Researcher: A tryptophan sits among the helices at the site on our target, a bacterial PadR family transcriptional regulator.

The target sequence is: MPFRTCPRHRKEHPCTCAMGNLYRFVEPVMLFLLQRKGHSYGYELANDVHEFALTDAKLETSALYKTLRQLEQNDCVVSKWDVKGNGPARRLYALTPRGRQHLNEWVTVLDHISASMARLVAAARTSVYAADSKNESLRPRQRHAGHARTGKVS

The starting design, a 67-residue minibinder, is: SELENLARALERLIRSVRRRIRRYRREARRAGGEEGWRLRGPASMYSAFLSFLEDVLREVRARIAAQ

Predicted complex (target, then binder):
Amino acid sequence: MPFRTCPRHRKEHPCTCAMGNLYRFVEPVMLFLLQRKGHSYGYELANDVHEFALTDAKLETSALYKTLRQLEQNDCVVSKWDVKGNGPARRLYALTPRGRQHLNEWVTVLDHISASMARLVAAARTSVYAADSKNESLRPRQRHAGHARTGKVS
Amino acid sequence: SELENLARALERLIRSVRRRIRRYRREARRAGGEEGWRLRGPASMYSAFLSFLEDVLREVRARIAAQ
């Protein structure tokens, strides 16, 4: 999937649009944005989540609002209609204490995923260097966890 | 080979992720109510990650078979 040419980006630079199922990372990003901002309108969240996009896949606005609705149903956010001014009424969202706890649980999950991905990348890089060492007489130029000089391969 | 090493690393990671999903689901059932619902969020997140990892492993295995 991530290794295939995307129809929208057909040049030699592959993209991650095919990784659309990772868009479920949007929930923790929205909780974080609400914690940082104090409160937000839905359209602001829709714009701001792109700052933390994990893939090139576009988030559908309907998926964002569905996520907000479920968070509200479970008391992780609260909302009210803001009818001030002459513009259209807008829903203003804010994080609850329960929502802050939920964000902390997500951060634990994201931390584990991040560490797991780092180990996978390190293993893949070590395998490439090991193959190169067999093709040439050795040189001890190894990196471990991104910057180790004496890292070992196993 | 290097692809075989990568496949084994992916398999280990997949097993670890599956264990986490089961743990969150068990805890959600034990807790029930709103705490149980809250724990289902992380389980869903790991499930999406697992689906991605399984796709990657499938591609790696296809490349091994083509050698």

Modeller: Every structure and every effect on binding here is computed, and none is measured. Each variant alters the running best, initially the starting design. Replaced residues always belong to the binder, and the partners they touch belong to the target.

Researcher: The binder's Tyr46 lies against Val109, His112 and Ile113, with a hydrogen bond to His112. What is the predicted net effect of glutamate in place of Tyr46?

Modeller: A net loss in predicted binding. The variant has no reliable pose, so its contacts are unknown, but a charged side chain probably suits this partly hydrophobic patch poorly. Tyrosine stays.

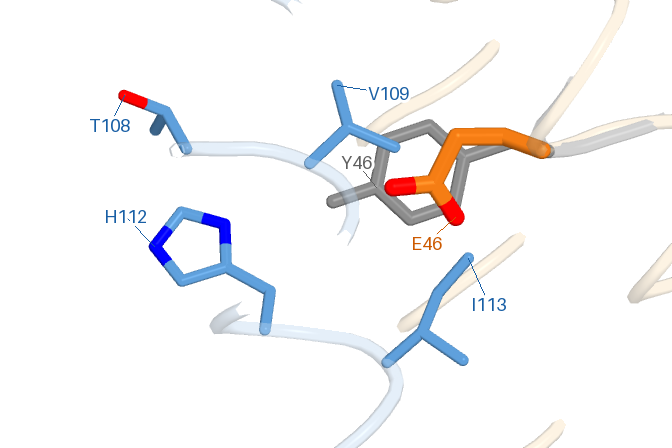
Glutamate in place of Tyr46 is laid onto the earlier pose near Val109, His112 and Ile113, with the old side chain gray, the new one orange and target residues blue. Dashes in these pictures mark polar contacts in a single prediction; only those that persist from model to model count as bonds in the text.

Researcher: Take serine in place of Gly41, which grazes Trp106, and valine in place of Ala48, which grazes the target's Asn21 and Arg24. True or false: predicted binding changes very little.

Modeller: False; it improves, and both replacements carry forward. Val48 nestles against the target's Arg24, Phe25 and Trp106, while Ser41 brushes His102 and Glu105. The pose shifts, giving Arg24 a hydrogen bond from binder Ser51 and a salt bridge from binder Asp55. The binder's Arg20 loses its hydrogen bond to His112, and its Glu34 the salt bridge to Arg98. Valine plausibly fills spare room, though neither replacement is tested alone.

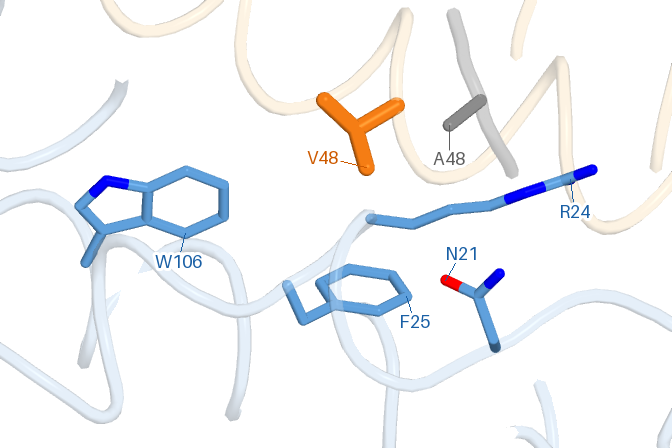
Valine in place of Ala48 is shown with the target's Asn21, Arg24, Phe25 and Trp106.

Researcher: Met45 rests on Glu105, Trp106 and Val109, and Phe52 on the target's Met19. Would asparagine in place of Met45 with lysine in place of Phe52 hurt binding?

Modeller: Yes, it's predicted to hurt badly, and the pair is dropped. No dependable pose emerges. Trading hydrophobic side chains for polar ones probably removes important packing, but their shares cannot be separated.

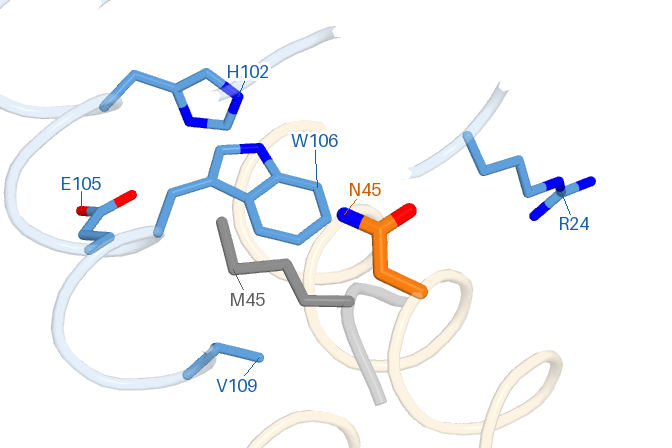
Asparagine in place of Met45 is shown with the target's Glu105, Trp106 and Val109.

Researcher: Arg63 leans on the target's Phe3. What is the net effect of methionine in place of Arg63?

Modeller: No net effect is predicted, so arginine stays. Methionine finds no lasting partner, and binder Glu2 leaves Val128, suggesting these peripheral contacts matter little.

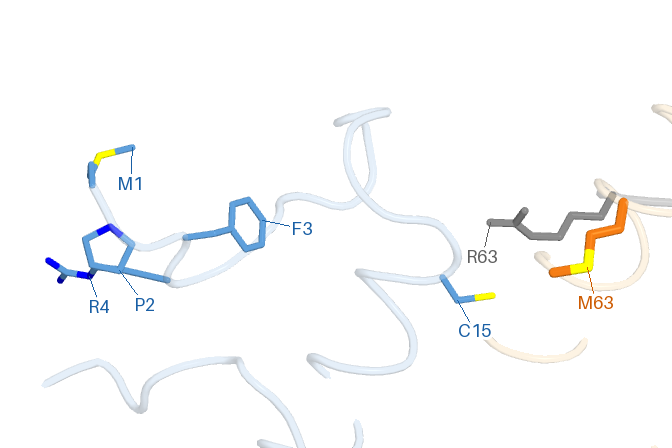
Methionine in place of Arg63 is shown with the target's Pro2, Phe3 and Arg4.

Researcher: Trp37 has no consistent target contact in the running best. True or false: tyrosine in place of Trp37 changes predicted binding very little.

Modeller: False; modelled binding improves, and tyrosine is kept. It only skims Asn74 and Arg98, while binder Phe52 gains contact with the target's Phe25. The smaller ring may let the helix settle better, though its own contacts explain little.

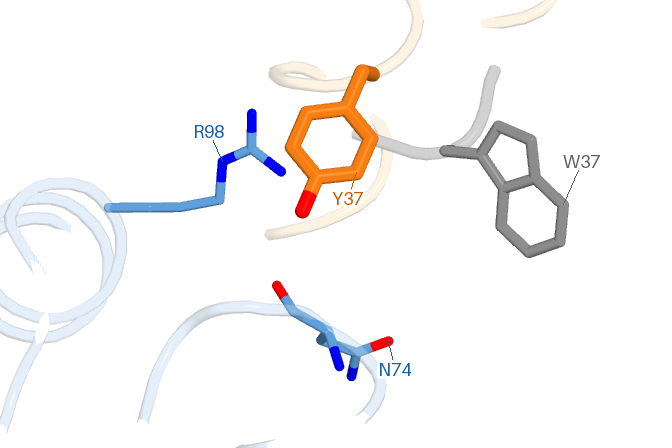
Tyrosine in place of Trp37 is shown with the target's Asn74 and Arg98.

Researcher: Asn5 sits against Ser127, and Arg12 just reaches Ala131. Would histidine in place of Asn5 with alanine in place of Arg12 hurt?

Modeller: Yes, it's predicted to hurt, so neither is kept. His5 only brushes Ser127, and Ala12 has no steady partner. In the shifted pose, binder Asp55 gains a hydrogen bond to target Asn21, but Phe52 leaves target Phe25. Looser packing may explain the loss.

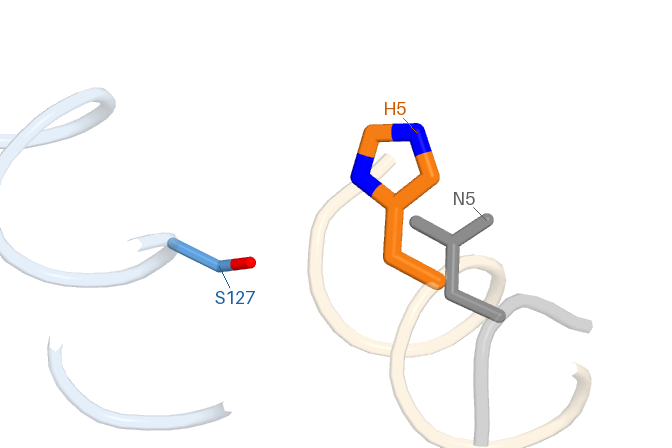
Histidine in place of Asn5 is shown with the target's Ser127.

Researcher: Arg20 touches His112, and Phe52 touches the target's Asn21, Leu22, Phe25 and Met117. What is the net effect of leucine in place of Arg20 with isoleucine in place of Phe52?

Modeller: A large net loss in predicted binding, so the running best stands. The binder shifts, Leu20 meets Leu138, and Ile52 keeps only Leu22 and Phe25. Binder Ser51 also leaves target Arg24. Isoleucine may lack the ring's reach, though either replacement could be responsible.

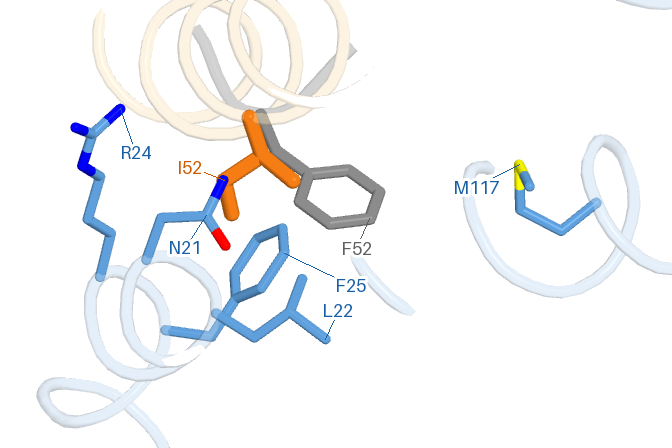
Isoleucine in place of Phe52 is shown with the target's Asn21, Leu22, Phe25 and Met117.

Researcher: Ala9 grazes Leu120, and Pro42 has no stable contact. True or false: leucine in place of Ala9 with arginine in place of Pro42 changes predicted binding very little.

Modeller: False; it improves greatly, and this becomes the running best. Leu9 covers Leu120, Ala123 and Ala124, and Arg42 forms a salt bridge with Glu105. As the pose shifts, the binder's Arg38 also pairs with Glu105, its Glu34 pairs with Arg98 and its Glu2 meets Val128, although Ser51 leaves target Arg24. Added packing, complementary charge and removing a proline from a helix could all contribute.

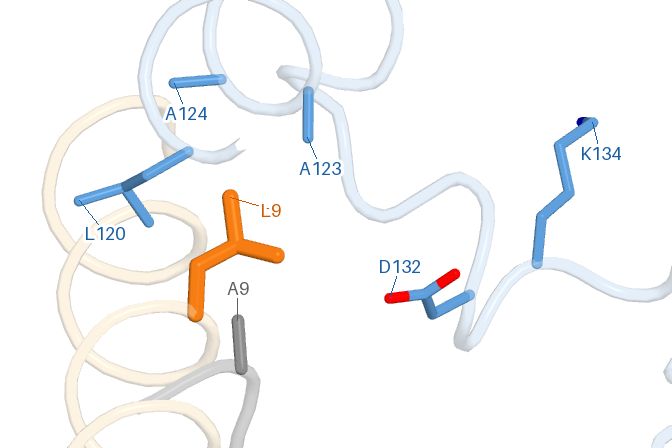
Leucine in place of Ala9 is shown with the target's Leu120, Ala123 and Ala124.

Researcher: Phe49 presses on the target's Phe25, Ile113 and Met117, while Glu59 has no regular partner. Would leucine in place of Phe49 with tyrosine in place of Glu59 hurt?

Modeller: Yes, binding is expected to weaken, and both are discarded. Leu49 trades Met117 for Val109 and Leu110, Tyr59 reaches target Met19, and binder Tyr46 gains Ile113. However, the binder's Glu34 and Arg38 lose their salt bridges, and Phe52 leaves target Leu22. The new packing apparently fails to compensate.

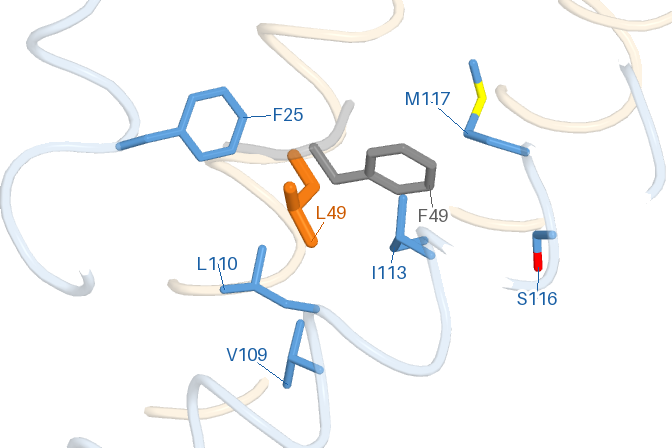
Leucine in place of Phe49 is shown with the target's Phe25, Val109, Leu110, Ile113 and Met117.

Researcher: Arg12 now lacks a steady contact, and Ser41 brushes His102. What is the net effect of alanine in place of Arg12 with aspartate in place of Ser41?

Modeller: No net effect on computed binding, so neither carries forward. Asp41 settles against His102, perhaps offsetting the contacts that binder Glu34 and Tyr37 lose with Arg98.

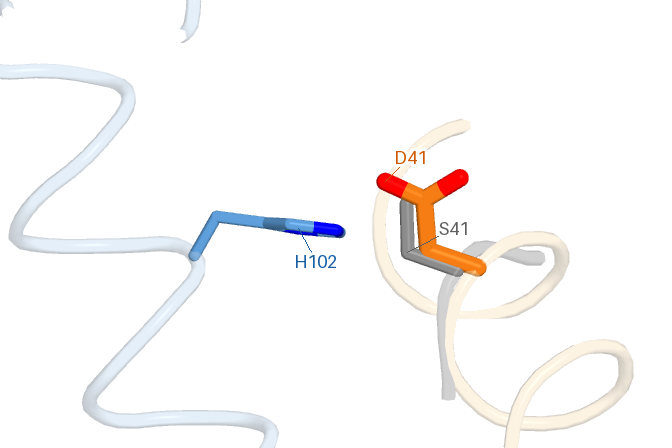
Aspartate in place of Ser41 is shown with the target's His102.

Researcher: Ser1, at the binder's tip, makes no lasting contact. True or false: isoleucine in place of Ser1 changes predicted binding very little.

Modeller: True, and serine stays. Isoleucine reaches Ala124, but a contact from a presumably mobile chain end may be worth little.

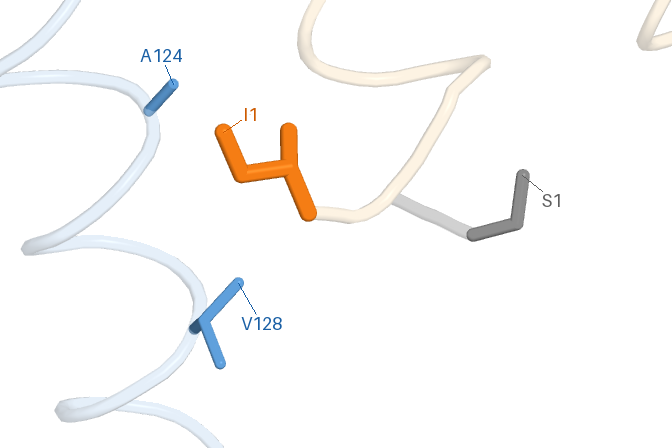
Isoleucine in place of Ser1 is shown near the target's Ala124 and Val128, with the old binder laid onto the new pose.

Researcher: Tyr46 now rests on Val109 and His112, still hydrogen bonding to the latter. Would glutamine in place of Tyr46 hurt?

Modeller: Yes, it's predicted to hurt, so tyrosine remains. Glutamine keeps the Val109 contact and the hydrogen bond, and binder Arg20 adds its own bond to His112. What disappears is this position's packing against His112, suggesting that the aromatic ring supplies something hydrogen bonds cannot replace.

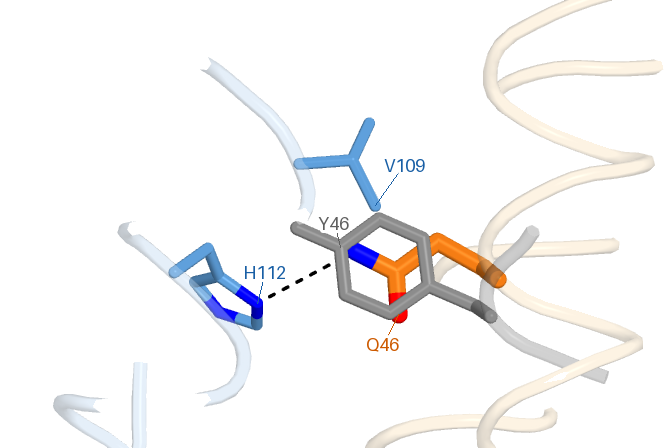
Glutamine in place of Tyr46 is shown with the target's Val109 and His112.

Researcher: Leu9 spans Leu120, Ala123 and Ala124. What is the net effect of histidine in place of Leu9?

Modeller: Essentially none is predicted, and leucine stays. Histidine retains only Ala123, so leucine's broader coverage seems dispensable. That hints that position 42 mattered in the earlier joint gain, without proving it.

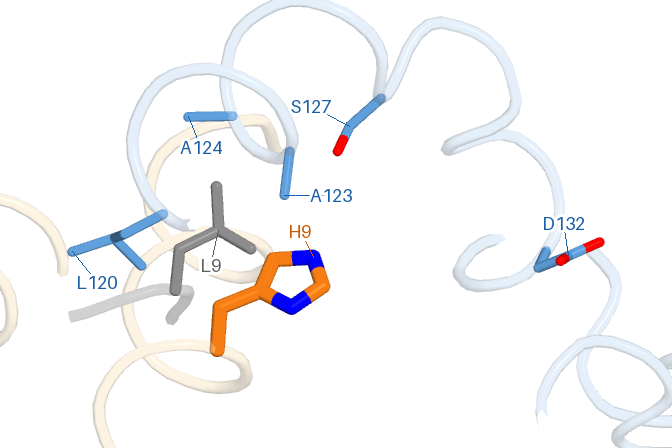
Histidine in place of Leu9 is shown with the target's Leu120, Ala123 and Ala124.

Researcher: Arg8 has no steady partner, while Phe52 lies against the target's Met19, Leu22 and Met117. True or false: methionine in place of Arg8 with histidine in place of Phe52 changes predicted binding very little.

Modeller: False; modelled binding deteriorates, and neither is kept. Met8 also finds no partner, and His52 moves to the target's Arg24 and Phe25. Binder Leu10 leaves Leu120, while Arg20 gains a hydrogen bond to His112. The more polar ring probably suits the hydrophobic patch less well, though it is not tested alone.

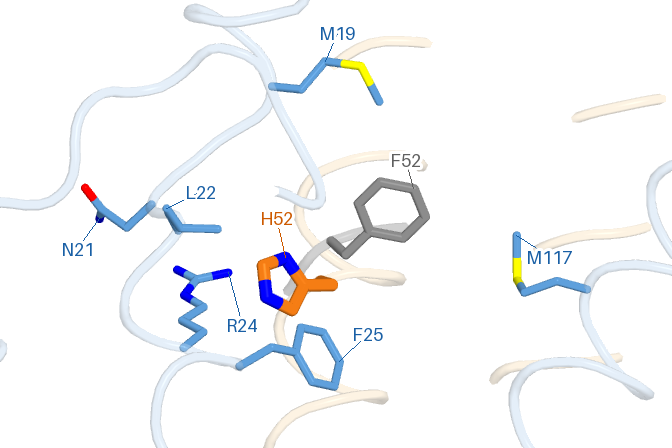
Histidine in place of Phe52 is shown with the target's Met19, Leu22, Arg24, Phe25 and Met117.

Researcher: Met45 sits among His102, Glu105, Trp106 and Val109, and Tyr46 engages Val109 and His112. Would glutamine in place of Met45 with proline in place of Tyr46 hurt?

Modeller: Yes, a severe loss is predicted, and the running best is unchanged. There is no trustworthy pose to inspect. Glutamine adds polarity, while proline removes the ring and may distort the helix, so either could do harm.

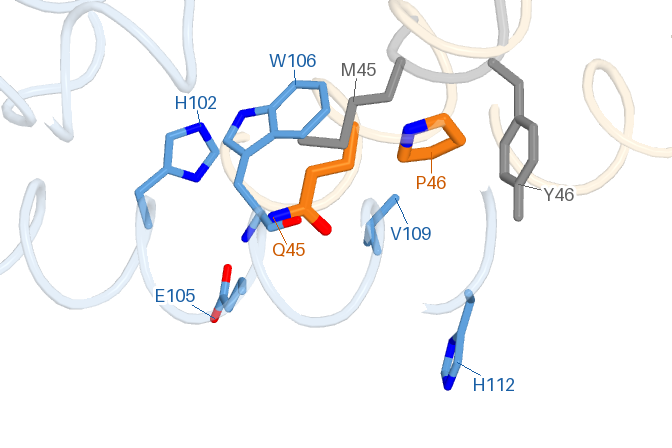
Glutamine in place of Met45 and proline in place of Tyr46 are shown with the target's His102, Trp106, Val109 and His112.

Researcher: Tyr37 leans on Arg98, and Met45 occupies that same niche beside Trp106. What is the net effect of glutamate in place of Tyr37 with phenylalanine in place of Met45?

Modeller: A large net loss in expected binding, so both are dropped. The binder cannot be placed with confidence. A rigid ring may not fit where flexible methionine does, but losing Tyr37 could also matter.

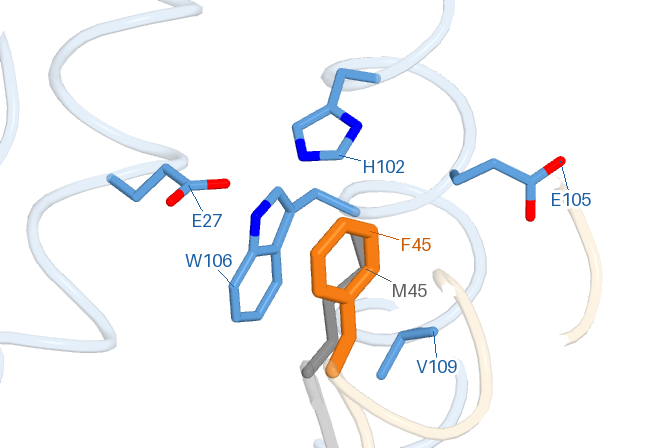
Phenylalanine in place of Met45 is shown with the target's His102, Glu105, Trp106 and Val109.

Researcher: Ser1 has no stable contact, and Asn5 touches Ser127. True or false: tyrosine in place of Ser1 with arginine in place of Asn5 changes predicted binding very little.

Modeller: True, so neither is adopted. Tyr1 meets Val128, and Arg5 lies against Ser127 and hydrogen bonds to it. Meanwhile the binder's Glu2 leaves Val128, Phe52 leaves Met117, and Asp55 loses its hydrogen bond to target Asn21. Gains and losses may cancel.

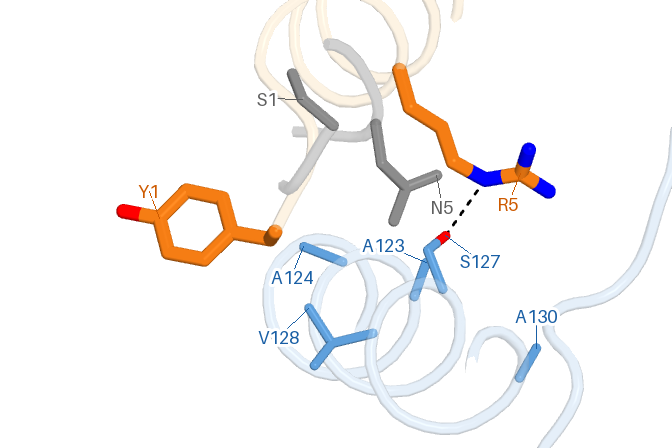
Arginine in place of Asn5 and tyrosine in place of Ser1 are shown with the target's Ser127 and Val128.

Researcher: Ser51 hydrogen bonds to the target's Asn21. Would histidine in place of Ser51 hurt?

Modeller: No, the prediction shows no real effect, and serine stays. Histidine rests on target Arg24, perhaps compensating as Phe52 loses Met117 and Asp55 loses its bond to Asn21.

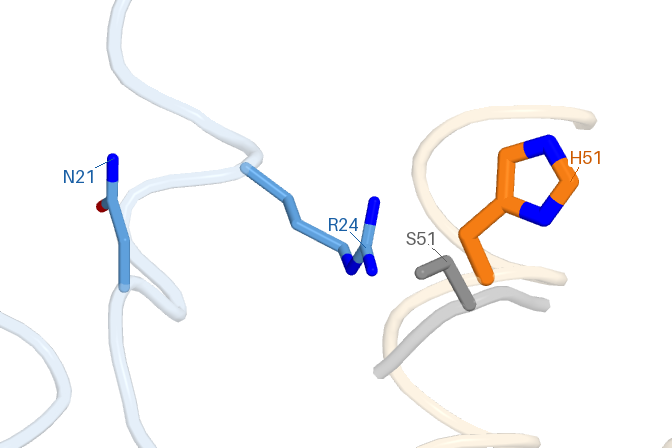
Histidine in place of Ser51 is shown with the target's Asn21 and Arg24.

Researcher: Leu13 skims Ser116, and Met45 contacts His102, Glu105, Trp106 and Val109. What is the net effect of lysine in place of Leu13 with leucine in place of Met45?

Modeller: A large net loss in predicted binding, so neither is retained. Leu45 keeps methionine's partners. Lys13 hydrogen bonds to His112 and Ser116 but sits near the positively charged Arg119. The binder's Leu9, Leu10 and Phe49 lose Ala123, Leu120 and Met117, respectively. Charge repulsion and disturbed packing are plausible causes, though leucine's branched shape may contribute.

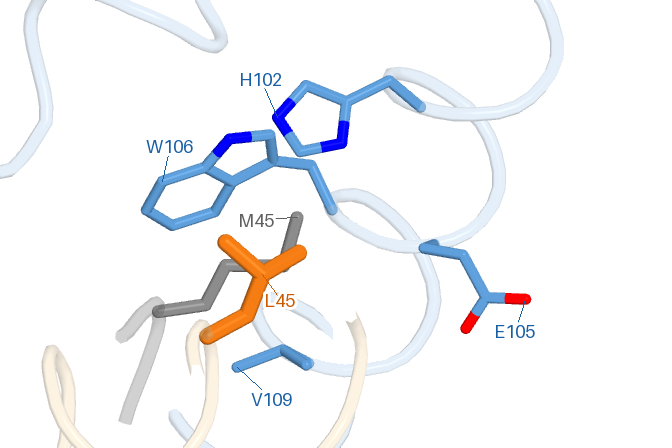
Leucine in place of Met45 is shown with the target's His102, Glu105, Trp106 and Val109.

Researcher: Which design comes out best overall?

Modeller: The one with leucine in place of Ala9, tyrosine in place of Trp37, serine in place of Gly41, arginine in place of Pro42 and valine in place of Ala48. Its interface is confidently modelled, and it is predicted to bind far better than the start.

Its sequence is: SELENLARLLERLIRSVRRRIRRYRREARRAGGEEGYRLRSRASMYSVFLSFLEDVLREVRARIAAQ

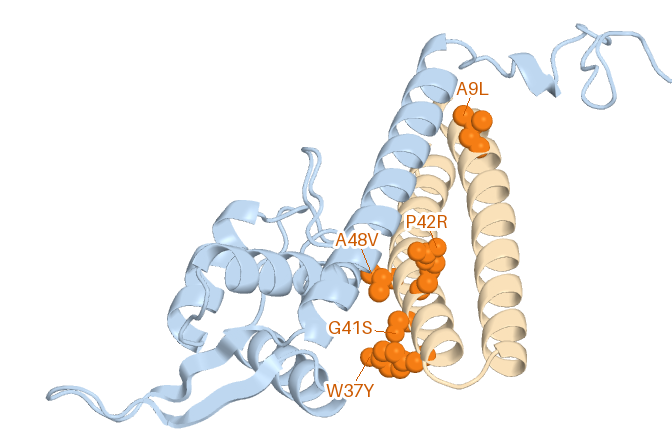
The whole final complex shows the target in pale blue and the binder in pale orange, with side chains that differ from the start as orange spheres.

Researcher: What does this target want from a binder?

Modeller: The predictions favor a hydrophobic face on the binder's second helix. That means flexible methionine at 45 beside Trp106 and Val109, tyrosine at 46 against His112, compact valine at 48, and phenylalanines at 49 and 52 over the target's Met19, Leu22, Phe25, Ile113 and Met117. Around that face, they favor arginines at 38 and 42 facing Glu105, and tyrosine over tryptophan at 37. The first helix adds packing near Leu120, although position 9 tolerates histidine and extra contacts at the binder's tip bring no predicted gain.

They argue against trading Tyr46's ring for glutamate or glutamine. With less certainty, because those replacements come in pairs, they also argue against changing Met45, shrinking or adding polarity to the phenylalanines, putting proline in the second helix, and placing positive charge near the target's Arg119.